# A nanobody against a DUF3227 protein

The starting design is a nanobody that sits across helices and a loop of its target, a DUF3227 domain-containing protein from unclassified Candidatus Bathyarchaeota. All structures and outcomes here are computed, not measured.

Target: MSEKQTNQKKKLGDASLNEAKKKFNELLVESILEGLDFGEVVLRFLELKSQVKRDSIAEKPELFVEKLEDLLGVWMADIFEERILRILCGKLGIEYSVIDALTFSNAVKKSLKEYLKTCQNGT

Starting design: EVQLVESGGGLVQPGGSLRLSCAASGFTISDYKVSWVRQAPGKGLEWIGRITSGGSAIYNPSLKSLVTISRDNSKNTLYLQMNSLRAEDTATYYCARGSISTLSRGNPRNIWGQGTTVTVSS

Folding the sequences together gives this model.
């Protein structure tokens, strides 16, 4: 068991971590598209008129929520946020009740942490 | 230990005002969905509203003009301002942590305060 082998595992682990974060963001985008009425239109509008970047929504979920509220109003945004999170939970295999009490942004962050744990454990 | 404690209830005359407080402990109130809910004697639960993460309030449309919800993050406390109170506003007022859809007893992980009673009577 050499220190060189441990360092190689860490570097491979970092590349795997980045790939897992990318996959998580893809699942989140799928959940957004499925949860929103006219989801592709809404996302394209947010990309064009706001600094929301589809490939990094999971890194800045607060920005997504802010711009969604600006576009749809707080009432409709809240309804769609719940839909999005329910779909995301289904894709991740977790119960919505585990994250339902969190704000959208914190629910996304918690879901990411749970997803990354499963990836580290050898999936 | 996660806890919600309501206060500020009491007896008030019609036309009066009250400000209720909901103090959170064991968690940061702005990280969670915390709502005001009330239950009039002999009636079901009625959702009043909550604060979004951005600090805006969402209200039950039937109560929108009657109440104002605010939050003081430095005191970890949610407030309900009620004005022009009528006898029909007599209820136990709760704060509760959870989504609207799960506060209807769908999630045992929801946190409820013990409630504060408001009685509007001449």

With each chain numbered sequentially, the binder's CDR1 pairs backbones with target loop residues Ala101 and Thr103. CDR2 and nearby framework cover target Val74, Trp75 and Asp78, while CDR3 reaches target Glu82, Arg86 and Asp100. Each round mutates the incumbent, the best binder so far.

## CDR3 and its neighbours

Round 1: What comes of histidine in place of Arg50, which salt-bridges target Asp78, and methionine in place of Thr102, which hydrogen-bonds to target Asp100?

Result: This is expected to be a weaker binder, so the incumbent stays. His50 has no steady partner, and Met102 rests against target Asp100. Losing either polar contact may matter, despite new salt bridges elsewhere.

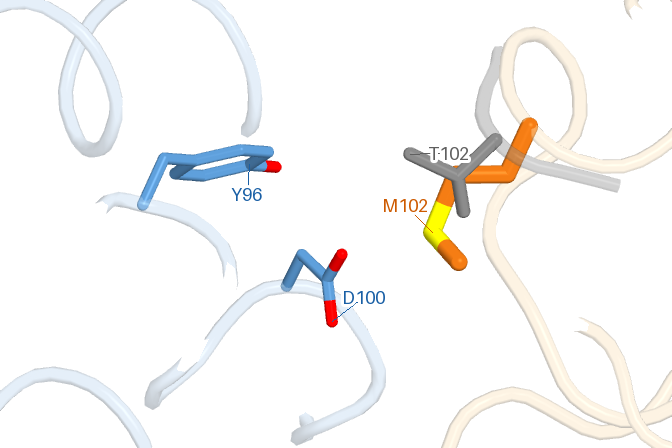
Methionine (orange) in place of Thr102 (gray), with target Tyr96 and Asp100 (blue). Each close-up shows one of several predicted models, with close polar atoms joined by dashes; a bond that most other predictions lack is treated as absent in the text.

Round 2: What about methionine in place of Ser30, which grazes target Thr103, and leucine in place of Ser101, which hydrogen-bonds to target Glu82 and Arg86?

Result: A weaker binder is expected, and both are dropped. Met30 remains peripheral, while Leu101 lies against target Glu82, probably a poor setting for a greasy side chain.

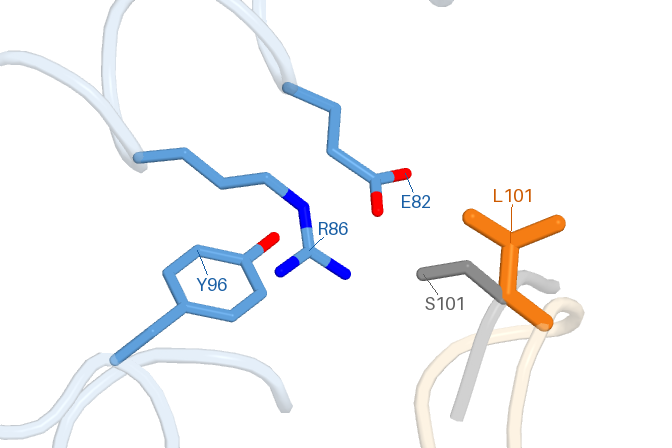
Leucine in place of Ser101, with target Glu82, Arg86 and Tyr96.

Round 3: Does histidine in place of Arg109, which brushes target Ser97, matter?

Result: Predicted binding is about the same, and arginine stays. His109 hydrogen-bonds to that serine's backbone, apparently for little gain.

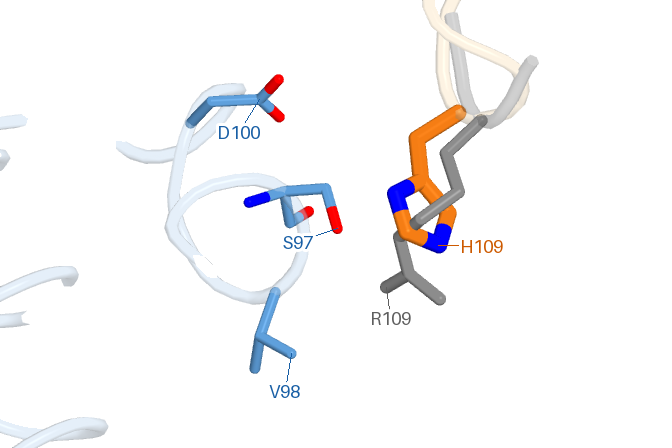
Histidine in place of Arg109, with target Ser97, Val98 and Asp100.

## CDR2 and the target's helices

Round 4: What follows from threonine in place of Ser56, which skims target Val74, and methionine in place of Ile100, which has no steady contact?

Result: The design is expected to be a stronger binder and becomes the incumbent. Thr56 settles against target Val74, while Met100 finds no lasting partner. Threonine's extra methyl may help, but neither mutation is tested alone.

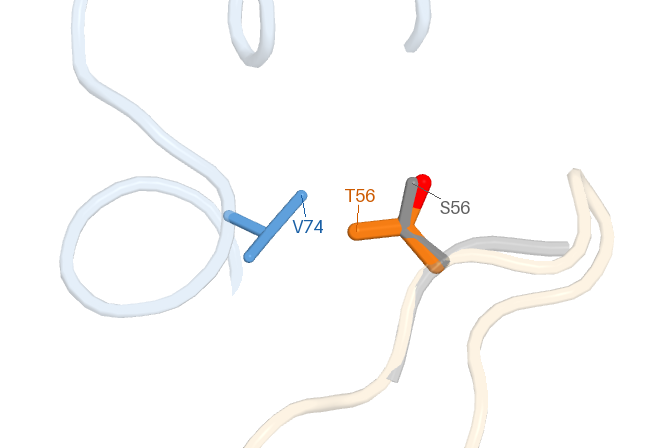
Threonine in place of Ser56, with target Val74.

Round 5: How does arginine fare in place of Thr56, which rests on target Val74?

Result: A stronger binder is expected, and arginine carries forward. Arg56 keeps that contact and salt-bridges target Glu69 and Asp70, while binder Thr52 gains a hydrogen bond to the same glutamate. A long, positively tipped side chain seems suited to this acidic patch.

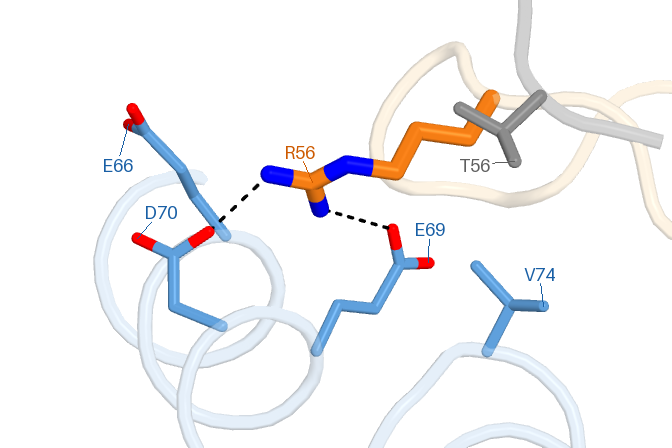
Arginine in place of Thr56, with target Glu66, Glu69, Asp70 and Val74.

Round 6: What about histidine in place of Arg50, paired with target Asp78, and asparagine in place of Arg109, which now touches target Ser97 and salt-bridges Asp100?

Result: The incumbent holds, as this is expected to be a weaker binder. His50 hydrogen-bonds to target Asp78, and Asn109 to target Ser97's backbone. New salt bridges from binder Lys33 apparently cannot replace those of the arginines.

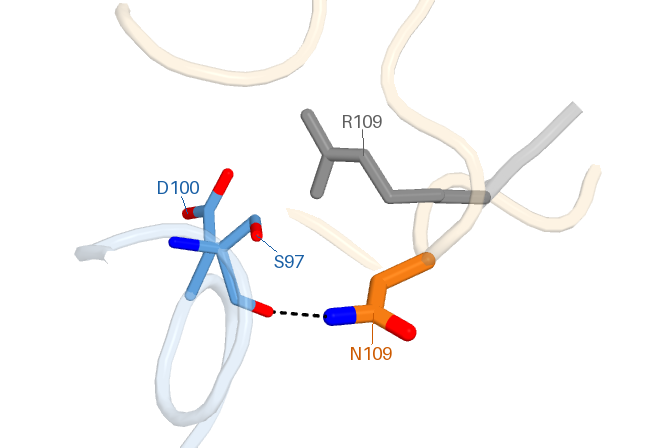
Asparagine in place of Arg109, with target Ser97 and Asp100.

## Along the target's loop

Round 7: What happens with methionine in place of Tyr32 and serine in place of Lys33, where both original residues lie against target Ala101 and Leu102?

Result: A far weaker binder is expected, and neither is kept. No reliable pose emerges, so contacts cannot explain the loss. The original side chains may support binder Lys33's backbone bond to target Ala101.

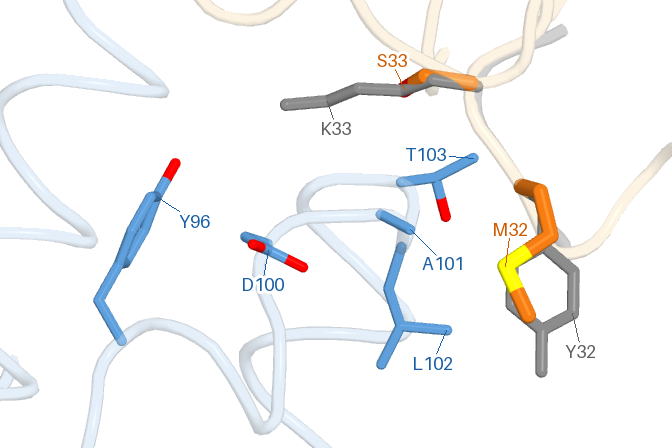
Methionine in place of Tyr32 and serine in place of Lys33, with target Ala101, Leu102 and Thr103.

Round 8: Binder Ser53 touches target Val65 and hydrogen-bonds to Phe104's backbone. What about arginine in its place, plus tyrosine in place of Arg109, the partner of target Ser97 and Asp100?

Result: This pair is expected to give a weaker binder and is set aside. Arg53 shifts to target Thr103, Tyr109 lacks the salt bridge, and binder Thr52 and Gly54 lose their bonds to target Glu69. Bulk at position 53 may displace CDR2, though the lost charge pair could also matter.

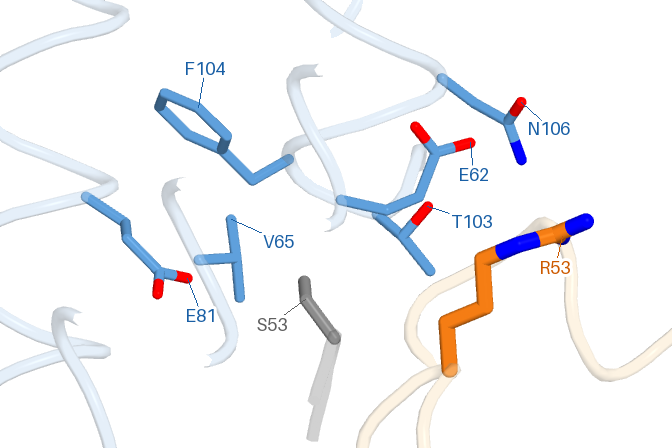
Arginine in place of Ser53, with target Val65, Thr103 and Phe104.

## Around target Glu69 and Val74

Round 9: What does asparagine do in place of both Thr52, which contacts target Glu69 and Val74, and Met100, now against target Trp75?

Result: A comparable binder is expected, so the incumbent remains. Asn52 retains the hydrogen bond to target Glu69, and Asn100 makes one to target Asp78, perhaps offsetting lost packing.

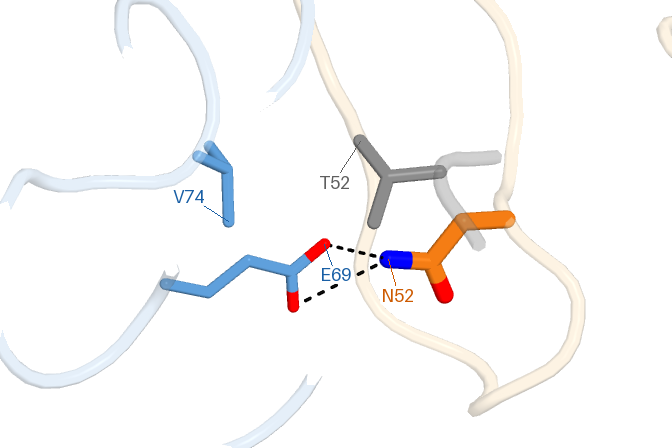
Asparagine in place of Thr52, with target Glu69 and Val74.

Round 10: And leucine in place of Ile58, which sits against target Val74, Trp75 and Asp78?

Result: Expected binding hardly changes, and isoleucine stays. Leu58 meets the same residues, as suits a similarly sized hydrophobic side chain.

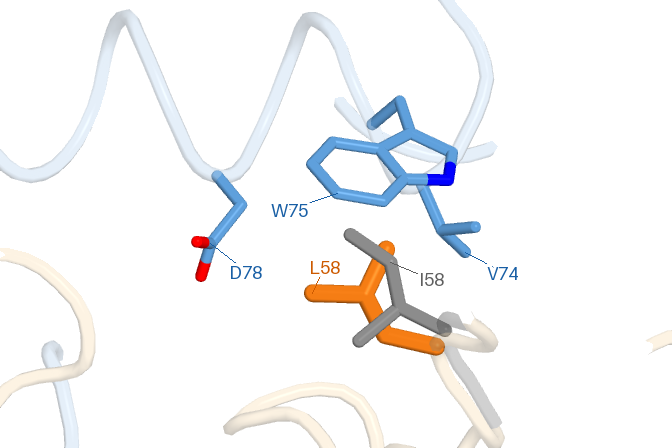
Leucine in place of Ile58, with target Val74, Trp75 and Asp78.

Round 11: What comes of leucine in place of Thr52, hydrogen-bonded to target Glu69, and lysine in place of Thr102, now just grazing target Asp100?

Result: This is expected to be a much weaker binder and is discarded. Leu52 touches target Val74 and Asp78, but neither it nor binder Gly54 bonds to target Glu69. Lys102 approaches target Arg86, so charge repulsion may compound the loss.

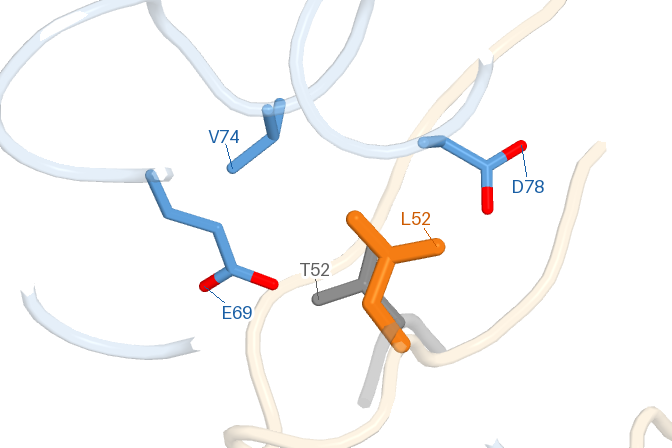
Leucine in place of Thr52, with target Glu69, Val74 and Asp78.

Round 12: How about asparagine in place of Gly54, whose backbone bonds to target Glu69, and tyrosine in place of Arg56, which bridges target Glu69 and Asp70?

Result: The incumbent stays, with a far weaker binder expected. Asn54 hydrogen-bonds to target Glu69, but Tyr56 only brushes it and binder Thr52 lets go. Lost salt bridges are a likely cause, and glycine's flexibility may also be missed.

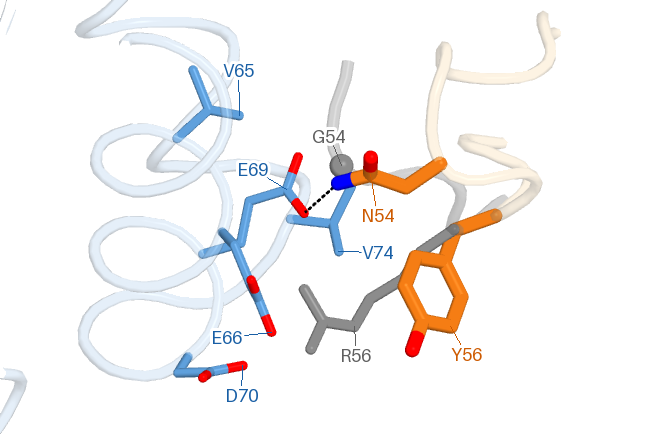
Asparagine in place of Gly54 and tyrosine in place of Arg56, with target Glu69, Asp70 and Val74.

## Across CDR1 and CDR2

Round 13: What does isoleucine do in place of Tyr32, which lies on target Ala101 and Leu102?

Result: This mutation alone is expected to make a far weaker binder, so tyrosine stays. Ile32 scarcely reaches the target loop, suggesting that the broad ring supplies packing a shorter, branched side chain cannot.

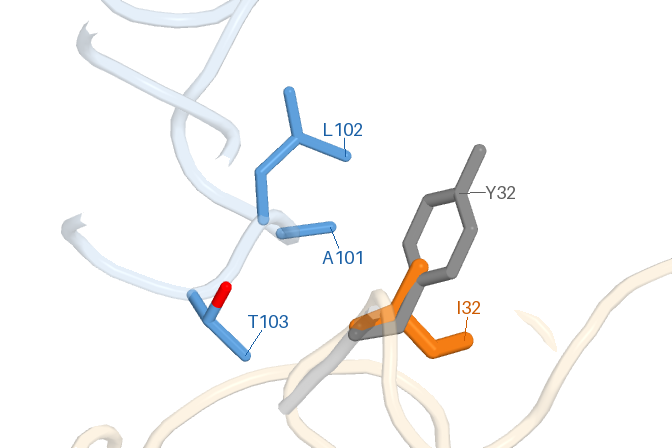
Isoleucine in place of Tyr32, with target Ala101, Leu102 and Thr103.

Round 14: Binder Asp31 hydrogen-bonds to target Asn106 and Thr103's backbone. What about glutamine in its place, with leucine in place of Ile58, against target Val74, Trp75 and Asp78?

Result: Together they are expected to make a stronger binder, the new incumbent. Gln31 keeps the backbone bond and touches target Asn106 without hydrogen-bonding to it, while Leu58 preserves isoleucine's contacts. Leucine alone made little difference, which points to glutamine or the combination, though the contacts do not show why.

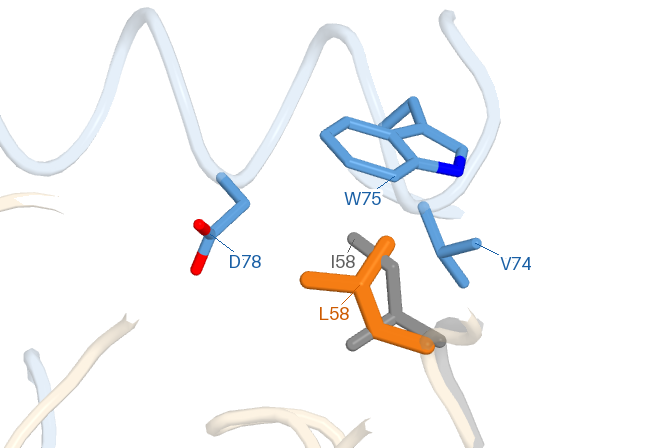
Leucine in place of Ile58, with target Val74, Trp75 and Asp78.

Round 15: What follows from aspartate in place of Gln31, beside target Thr103 and Asn106, and serine in place of Arg56, which engages target Glu69, Asp70 and Val74?

Result: A much weaker binder is expected, and both are dropped. Asp31 regains its hydrogen bond to target Asn106, but Ser56 makes only glancing contact and binder Arg109 loses its salt bridge. The missing charge pairs probably add to any cost of giving up glutamine.

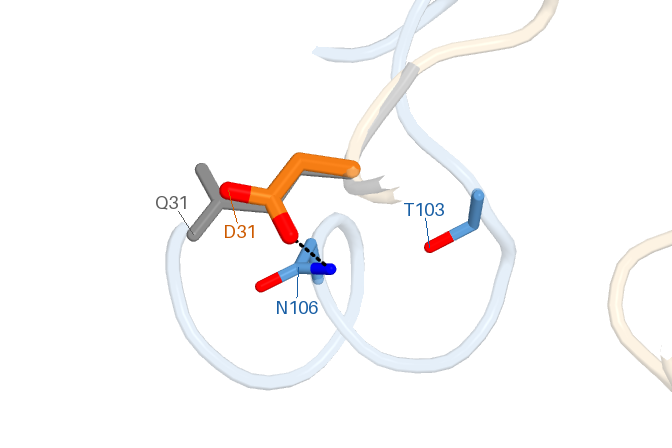
Aspartate in place of Gln31, with target Thr103 and Asn106.

## The whole interface

The best design comes from round 14 and is expected to be a far stronger binder than the start. It carries Gln31, Arg56, Leu58 and Met100.

Final design: EVQLVESGGGLVQPGGSLRLSCAASGFTISQYKVSWVRQAPGKGLEWIGRITSGGRALYNPSLKSLVTISRDNSKNTLYLQMNSLRAEDTATYYCARGSMSTLSRGNPRNIWGQGTTVTVSS

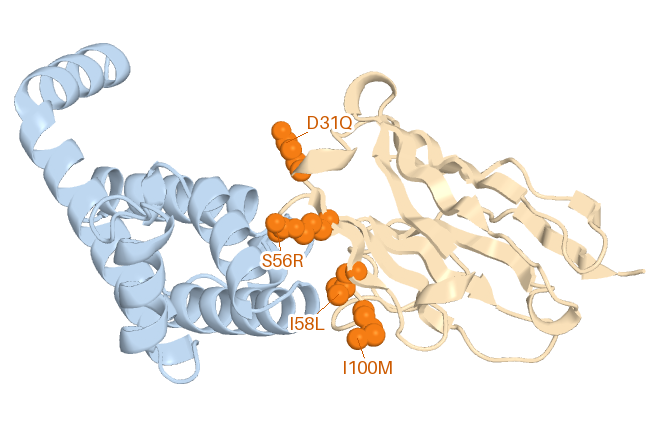
The final complex, with the target pale blue, the binder pale orange and side chains changed from the start as orange spheres.

At the target's loop, the predictions favor backbone pairing through binder positions 31 and 33, with glutamine and lysine there and aromatic Tyr32 between them. On the helices, they favor positive charge: binder Arg56 for target Glu69 and Asp70, and probably binder Arg50 for target Asp78. Binder position 58 accepts isoleucine or leucine, joining the untested framework residues Trp47 and Pro61 around target Trp75.

Paired mutations suggest, less firmly, keeping binder positions 52, 53 and 101 small and polar, with glycine at 54. The predictions argue against removing the ring at 32 or the charge at 56, and possibly against placing positive charge at 102, near target Arg86.